# A two-helix minibinder against a redoxin domain

The starting design was a 68-residue minibinder that laid two helices and their connecting loop against a redoxin domain-containing protein from Campylobacterota.

Target sequence: MQVQLNKSTMHLEDIPLDIGYASEQVTLTTEDGQACTIGGQNGKTQIIISTPFIDESFITEIKEISAFIPKEDDQEITVSLVVANNTHQNPKCDDIEFLIDTQGEFGDWYGLRLVGDPLEGELTKSALLITKDGALFYDDYPSNLKDKFNKETLNRKIAAAQVCYTGKGCH

Starting binder: SPYSPEEIDRIAAARVVAYVPRYRPVRARFAAAAGPGEDPYARLSPAEQFARLQRSVRRVIRVTRRRL

On the binder's first helix, Val26, Phe30 and Ala33 covered a largely nonpolar target patch including Ile19, Ala22, Ala135 and Phe137. The second helix presented arginines to the target's Asp14, Asp18 and Asp108, and rested Val63 against target Trp109.

All structures and changes in binding described here were computed, and none was checked by experiment.

## Round 1: A33E

Binder Ala33, on the first helix, lay against target Phe137 and Cys164. With glutamate in its place, predicted binding was much stronger, and this variant became the running best.

Glu33 touched target Cys164 and Tyr165, and its backbone hydrogen-bonded to that of target Cys170. Because such a bond needs no carboxylate, the benefit may have come from how the helix end was seated more than from charge.

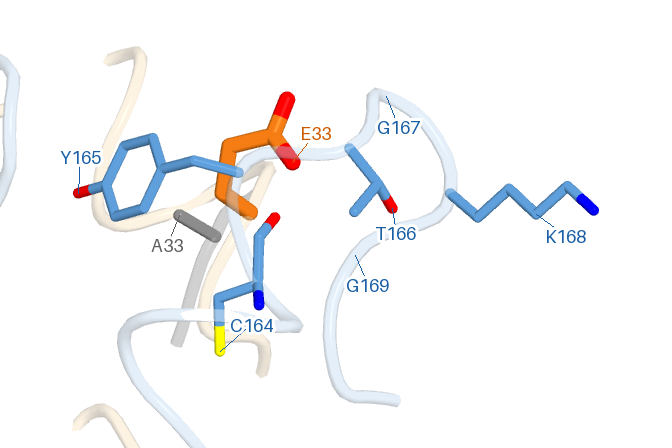
A33E beside target Cys164 and Tyr165, with the old binder laid onto the new pose, the old side chain gray, the new one orange and target residues blue. Throughout, dashed lines are the polar contacts of just the one model drawn; a bond that most other predictions lack is treated as absent in the text.

## Round 2: V26I/R66K

In the binder, Val26 touched target Ala22 and Ala135, while Arg66, on the second helix, formed salt bridges with target Glu13, Asp14 and Asp108. Predicted binding grew stronger, and both replacements were carried forward.

Ile26 kept the same partners, perhaps filling the space better with its extra carbon. Lys66 retained the bridges to Glu13 and Asp108. Either replacement could have supplied the gain.

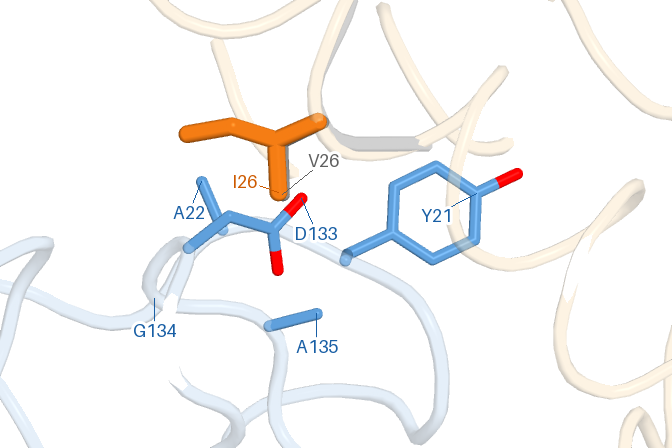
V26I among target Tyr21, Ala22 and Ala135.

## Round 3: L53V/R55E

On the second helix, Leu53 grazed target Tyr21, and Arg55 lay against target Ile15 while pairing with Asp18. This variant had weaker predicted binding than the running best and was dropped.

Val53 still grazed Tyr21, but Glu55 lost the salt bridge and the binder shifted. Placing an acid near Asp18 was a plausible cost, though it was not tested alone.

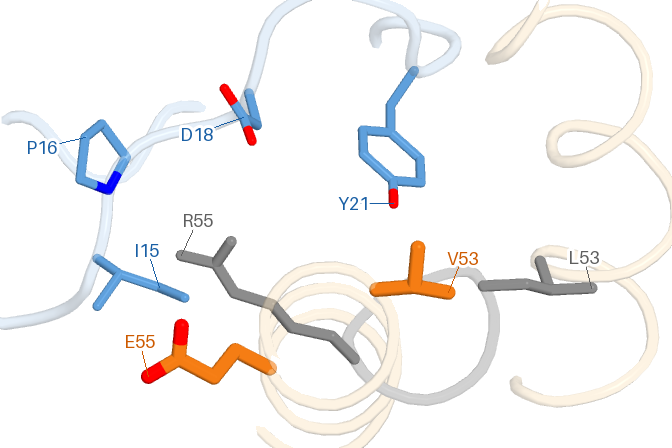
R55E and L53V with target Ile15, Pro16, Asp18 and Tyr21.

## Round 4: R62Q/R67A

Binder Arg62 paired with target Asp14. Further along the second helix, Arg67 bridged to target Asp108, touched Glu105 and hydrogen-bonded to the Gln103 backbone. Replacing both made predicted binding much weaker, so the running best stood.

Gln62 only brushed Asp14, and Ala67 had no lasting contact. Removing two positive charges from this acidic surface probably explained the loss.

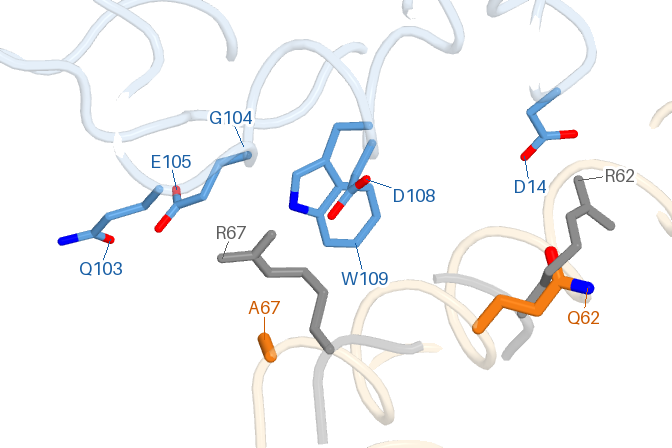
R67A and R62Q with target Asp14, Gln103, Glu105 and Asp108.

## Round 5: R29K/A34L

On the first helix, Arg29 rested on target Tyr165, while Ala34 skimmed target Cys164, Cys170 and His171. Predicted binding came out much weaker, and neither replacement was kept.

Lys29 still met Tyr165, and Leu34 lightly touched target Phe137 and Lys157. Binder Glu33 lost its backbone bond to Cys170, suggesting that the pair unsettled the helix end.

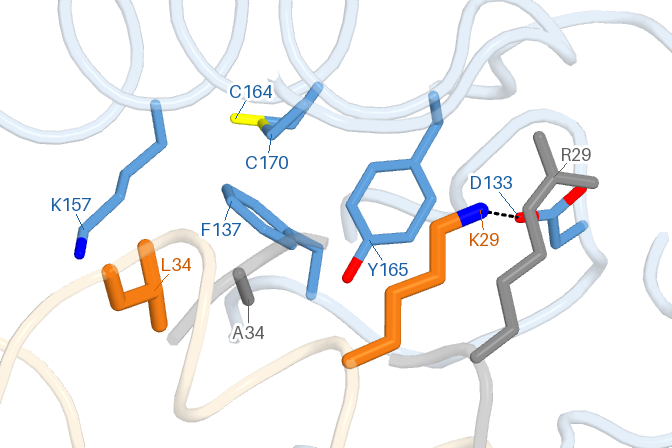
R29K and A34L near target Phe137, Lys157, Tyr165 and Cys170.

## Round 6: R27K/L53F

Both binder positions faced target Tyr21: Arg27 leaned on it from the first helix, and Leu53 just reached it from the second. The pair was discarded because predicted binding was far weaker.

Phe53 gained packing and a backbone hydrogen bond with Tyr21, while Lys27 moved to target Gly20. However, binder Glu33 lost target Tyr165 and Cys170, so losses elsewhere may have outweighed the local gain.

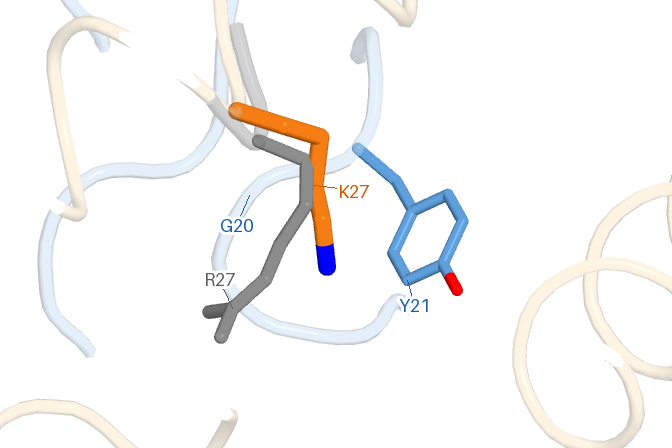
R27K beside target Gly20 and Tyr21, with the old binder laid onto the new pose.

## Round 7: E33Q/S56D

Binder Glu33 held target Tyr165 and the Cys170 backbone, while Ser56, on the second helix, brushed target Tyr21. Much weaker predicted binding followed, leaving the running best unchanged.

Asp56 settled against Tyr21. Gln33 lay on target Phe137 and Cys164, as the starting alanine had, without the backbone bond. That reseating could have been responsible, as could the added acid.

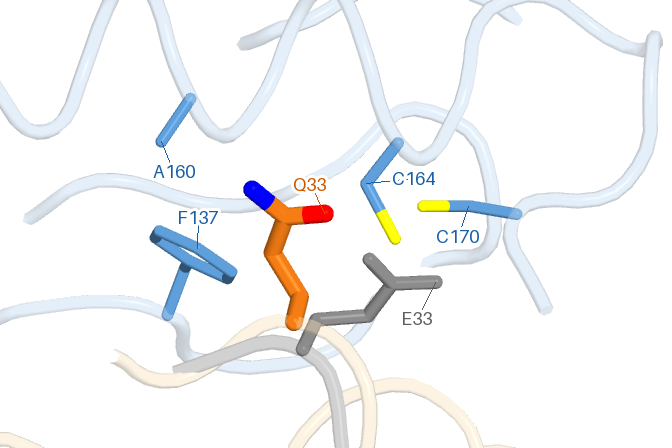
E33Q near target Phe137, Cys164 and Cys170, with the old binder laid onto the new pose.

## Round 8: R29L/G35T

This round replaced binder Arg29, which touched target Tyr165, and the loop's Gly35, which skimmed target His171. Binding was predicted to be much weaker, and the variant was set aside.

Leu29 turned to target Thr131 and Ala135, and Thr35 made no stable contact. The binder moved, taking its Phe30 off target Ala135 and Phe137. Either leucine's preference for nonpolar partners or a stiffer loop might have caused this.

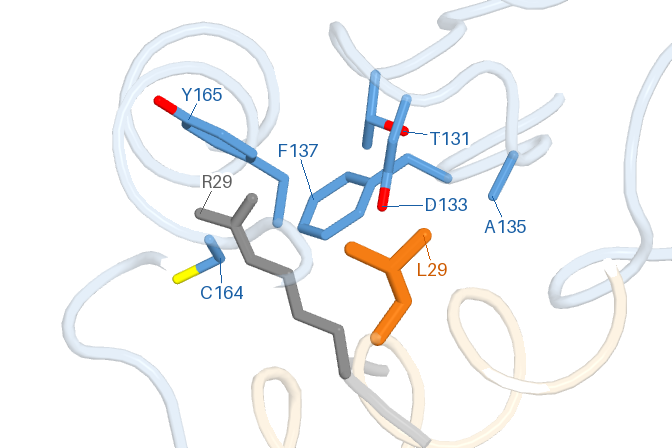
R29L among target Thr131, Ala135 and Tyr165, with the old binder laid onto the new pose.

## Round 9: R27N/T64I

Binder Arg27 lay against target Tyr21, and Thr64, on the second helix, scarcely reached target Trp109. The replacements left predicted binding far weaker and were not retained.

Ile64 packed against Trp109, but Asn27 only grazed target Gly20. The pose changed, and binder Glu33 lost target Tyr165 and Cys170. Asparagine may have been too short to stand in for arginine.

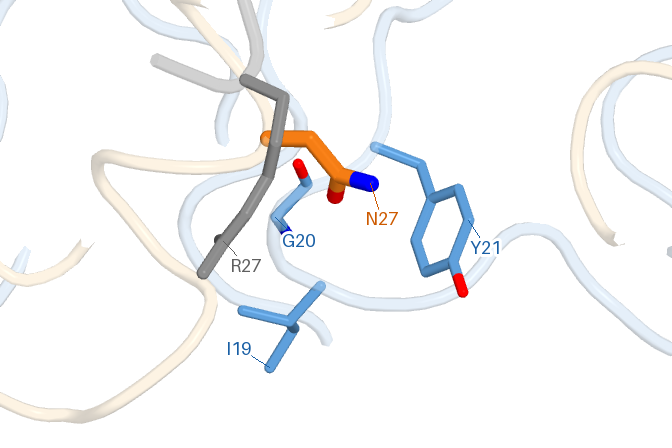
R27N with target Ile19, Gly20 and Tyr21.

## Round 10: R15V/R52T

Arg15, on the first helix, touched target Trp109. Arg52, on the second, paired with target Asp18 and lay against Tyr21. Predicted binding was much weaker with the replacements, so both arginines stayed.

The variant could not be placed reliably on the target, leaving its contacts unknown. Loss of the Asp18 salt bridge was only a possible explanation.

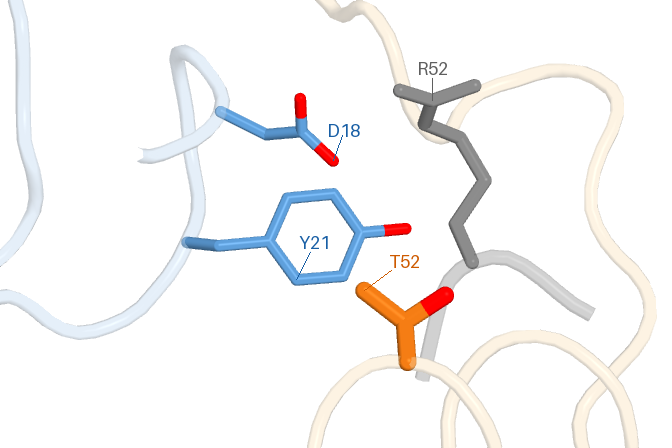
R52T near target Asp18 and Tyr21, with the variant laid onto the earlier design's pose.

## Round 11: P36L/P40L

In the binder's loop, Pro36 had no regular partner, while Pro40 rested on target Ile19. Two leucines gave much weaker predicted binding and were rejected.

Neither held on to the target, the binder shifted, and its Phe30 lost target Ile19 and Gly20. Proline restricts the backbone, so one or both prolines may have shaped the loop that positioned the helices.

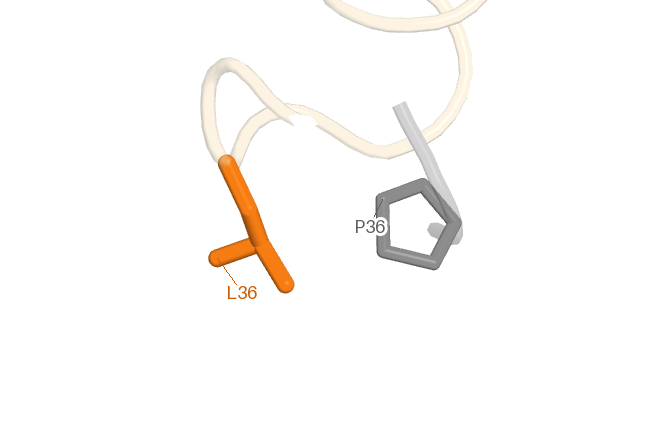
P36L, with the old binder laid onto the new pose and no target residue close enough to draw.

## Round 12: R59Y

From the second helix, Arg59 hydrogen-bonded to the backbone of target Ile15 and Pro16 and touched Leu17. This single replacement made predicted binding much weaker, and the running best held.

Tyr59 kept Leu17, lay against target Trp109 and bonded to its backbone, but lost both original hydrogen bonds. Arginine's flexible reach and multiple donors probably suited this site better than a ring.

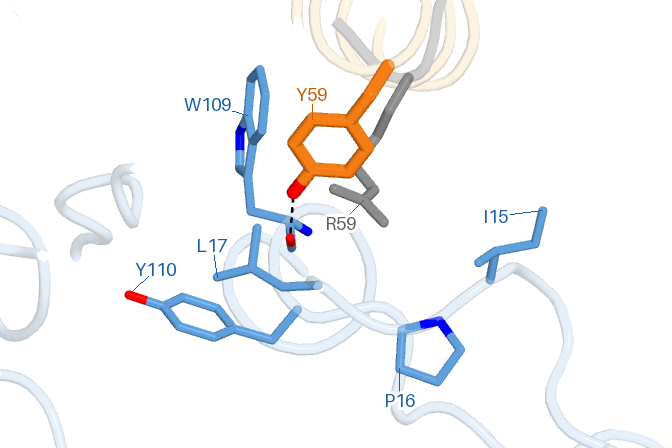
R59Y among target Ile15, Pro16, Leu17 and Trp109.

## Round 13: Y23H/V63L

Tyr23, on the first helix, touched target Ala22, and Val63, on the second, met target Asp108 and Trp109. The result was weaker predicted binding, and the pair was dropped.

His23 moved to target Tyr21, and Leu63 kept valine's partners. Binder Arg15 lost Trp109, possibly through crowding by leucine, but the contacts gave no clear explanation.

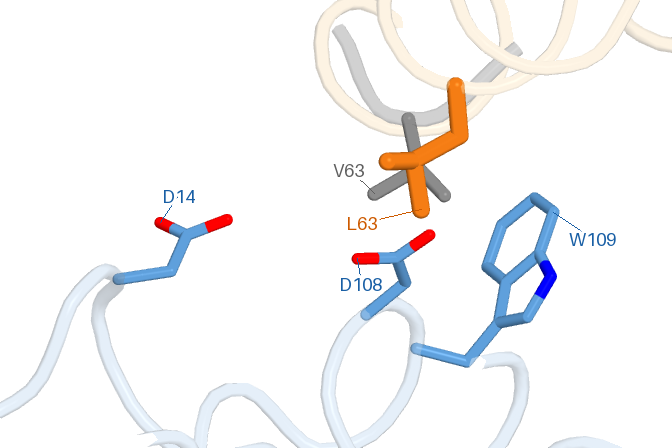
V63L beside target Asp14, Asp108 and Trp109.

## Round 14: E33Y/R52K

Binder Glu33 engaged target Tyr165 and the Cys170 backbone, while binder Arg52 engaged target Asp18 and Tyr21. Predicted binding became far weaker, and neither change was carried forward.

Lys52 preserved both partners, including the salt bridge. Tyr33 touched target Cys164 and Cys170 but lacked the backbone bond. This hinted at trouble from the bulky ring, without isolating it.

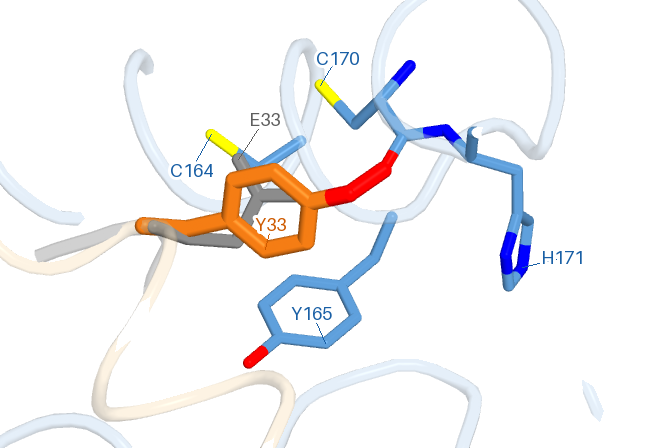
E33Y near target Cys164, Tyr165 and Cys170, with the old binder laid onto the new pose.

## Round 15: R59W

Binder Arg59, with its hydrogen bonds to the target's Ile15 and Pro16 backbone and its contact with Leu17, gave way to tryptophan. Predicted binding was much weaker, so arginine remained.

Trp59 lay against target Leu17 and Trp109 without those bonds, and binder Glu33 lost its bond to target Cys170. Both aromatic replacements thus suggested that extra packing could not make up for arginine's polar interactions.

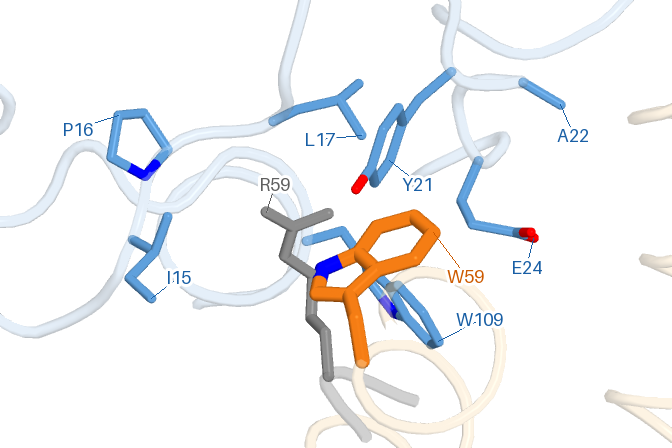
R59W with target Ile15, Pro16, Leu17 and Trp109.

## Round 16: Y23A/F30L

On the first helix, Tyr23 touched target Ala22, and Phe30 spanned target Ile19, Gly20, Ala135 and Phe137. With the smaller side chains, predicted binding was far weaker, and the running best was unchanged.

Ala23 formed a backbone hydrogen bond with Gly20. Leu30 kept Ile19 and Phe137 and reached target Lys157, while the binder shifted and its Ile26 left Ala22 and Ala135. The lost aromatic bulk had probably helped seat the helix.

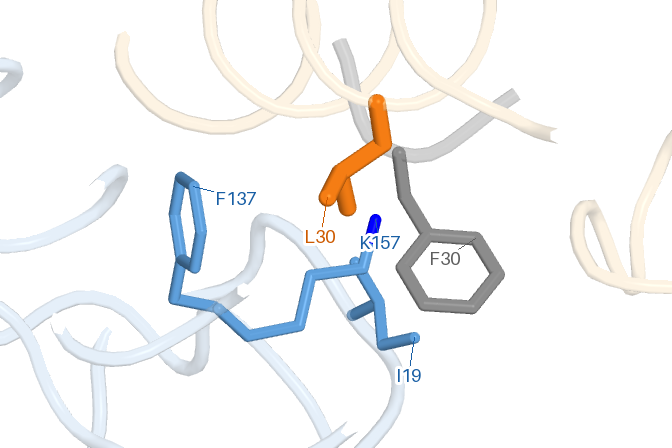
F30L among target Ile19, Phe137 and Lys157, with the old binder laid onto the new pose.

## Round 17: Y23H/A34V

Binder Tyr23 rested on target Ala22, and binder Ala34 made only glancing contact with target Cys164, Cys170 and His171. Stronger predicted binding made this variant the running best.

His23 touched target Tyr21 and hydrogen-bonded to the Ala22 backbone, while Val34 packed against target Phe137. Y23H had also appeared in round 13, so its companion evidently mattered. Valine plausibly added a compact nonpolar contact, though it was never tried alone.

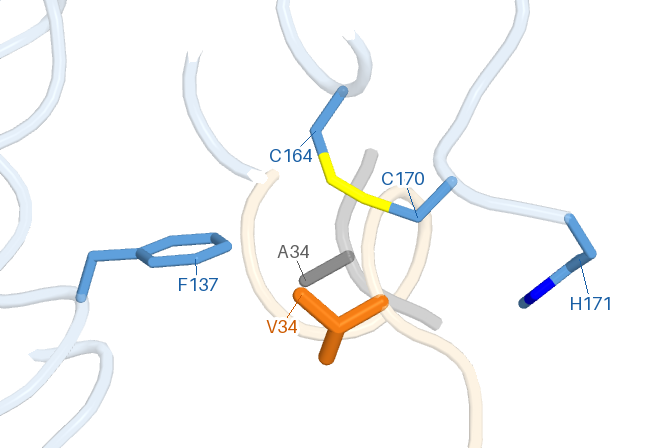
A34V beside target Phe137, Cys164, Cys170 and His171.

## Round 18: R52L

In the running best, binder Arg52 formed a salt bridge with target Asp18. Leucine left predicted binding much weaker and was not kept.

Leu52 found no lasting partner, the pose moved, and binder Arg29 and Glu33 both lost target Tyr165. This single replacement suggested that the charge pair helped orient the whole binder.

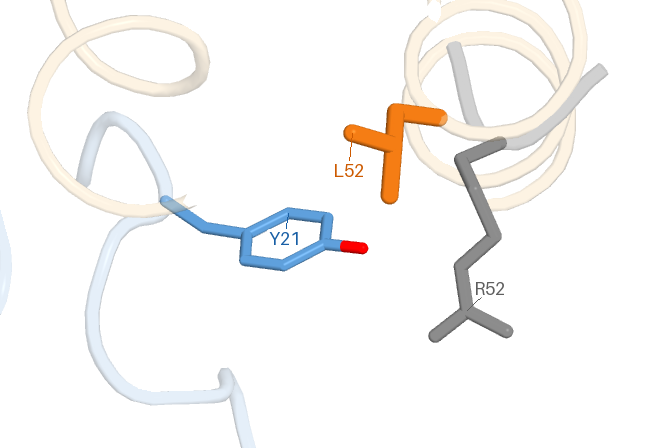
R52L near target Tyr21, with the old binder laid onto the new pose.

## Round 19: E33A/F50E

Binder Glu33 touched target Cys164 and Tyr165 and hydrogen-bonded to the Gly169 and Cys170 backbone. Phe50, on the second helix, had no consistent target contact. Predicted binding was stronger, and both replacements were kept.

Ala33 retained Tyr165 and the Cys170 bond and added a backbone bond to target His171, while binder Arg29 gained a salt bridge with target Asp133. Glutamate was apparently no longer needed to seat the helix end. Glu50 stayed out of the interface, so contacts could not explain any contribution from it.

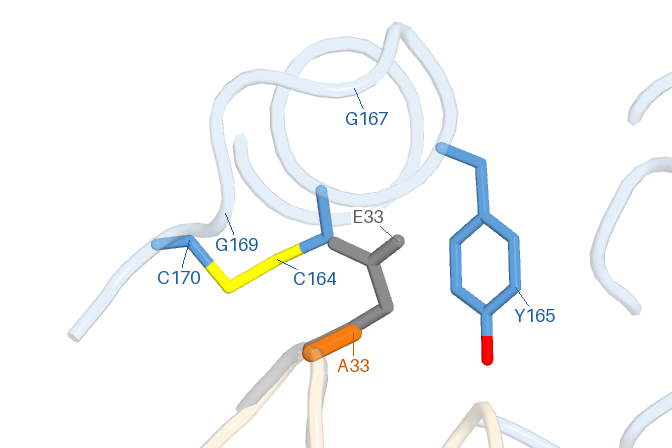
E33A with target Cys164, Tyr165, Gly169 and Cys170.

## The final design: Y23H/V26I/A34V/F50E/R66K

Round 19 gave the overall best design, with a confidently modelled interface and much stronger predicted binding than the start. Binder position 33 had returned to alanine.

Final binder: SPYSPEEIDRIAAARVVAYVPRHRPIRARFAAAVGPGEDPYARLSPAEQEARLQRSVRRVIRVTRKRL

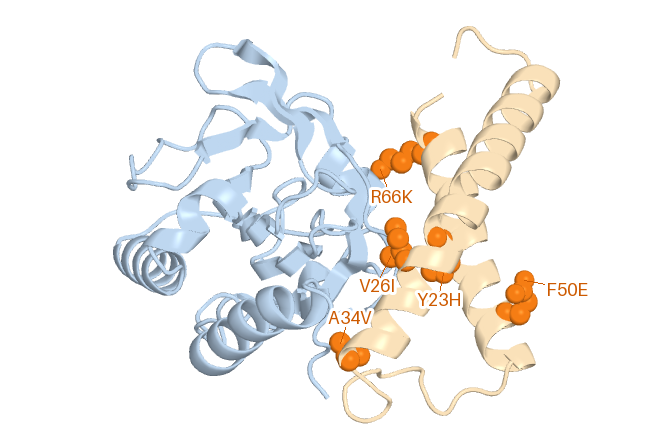
The whole final complex, with the target pale blue, the binder pale orange and side chains that differ from the start as orange spheres.

## What this target wanted from a binder

On the second helix, the predictions favored long, positive side chains: Arg52 and Arg55 at target Asp18, Arg62 at target Asp14, and Lys66 and Arg67 at target Asp108. Single replacements gave the clearest support to binder Arg52 and to Arg59, which lay beside target Ile15 and Leu17.

On the first helix, they favored Ile26, Phe30 and Val34 over the target's nonpolar patch, His23 and Arg27 at target Tyr21, and Arg29 at target Asp133 and Tyr165. At binder position 33, a backbone bond to target Cys170 accompanied every improved design, with either glutamate or alanine.

The predictions disfavored aromatic rings at binder position 59 and leucine at 52. Paired replacements also argued, less directly, against removing the second helix's other positive contacts, shrinking Phe30, or replacing the loop's glycine and prolines. New local contacts generally did not pay when the binder shifted out of its pose.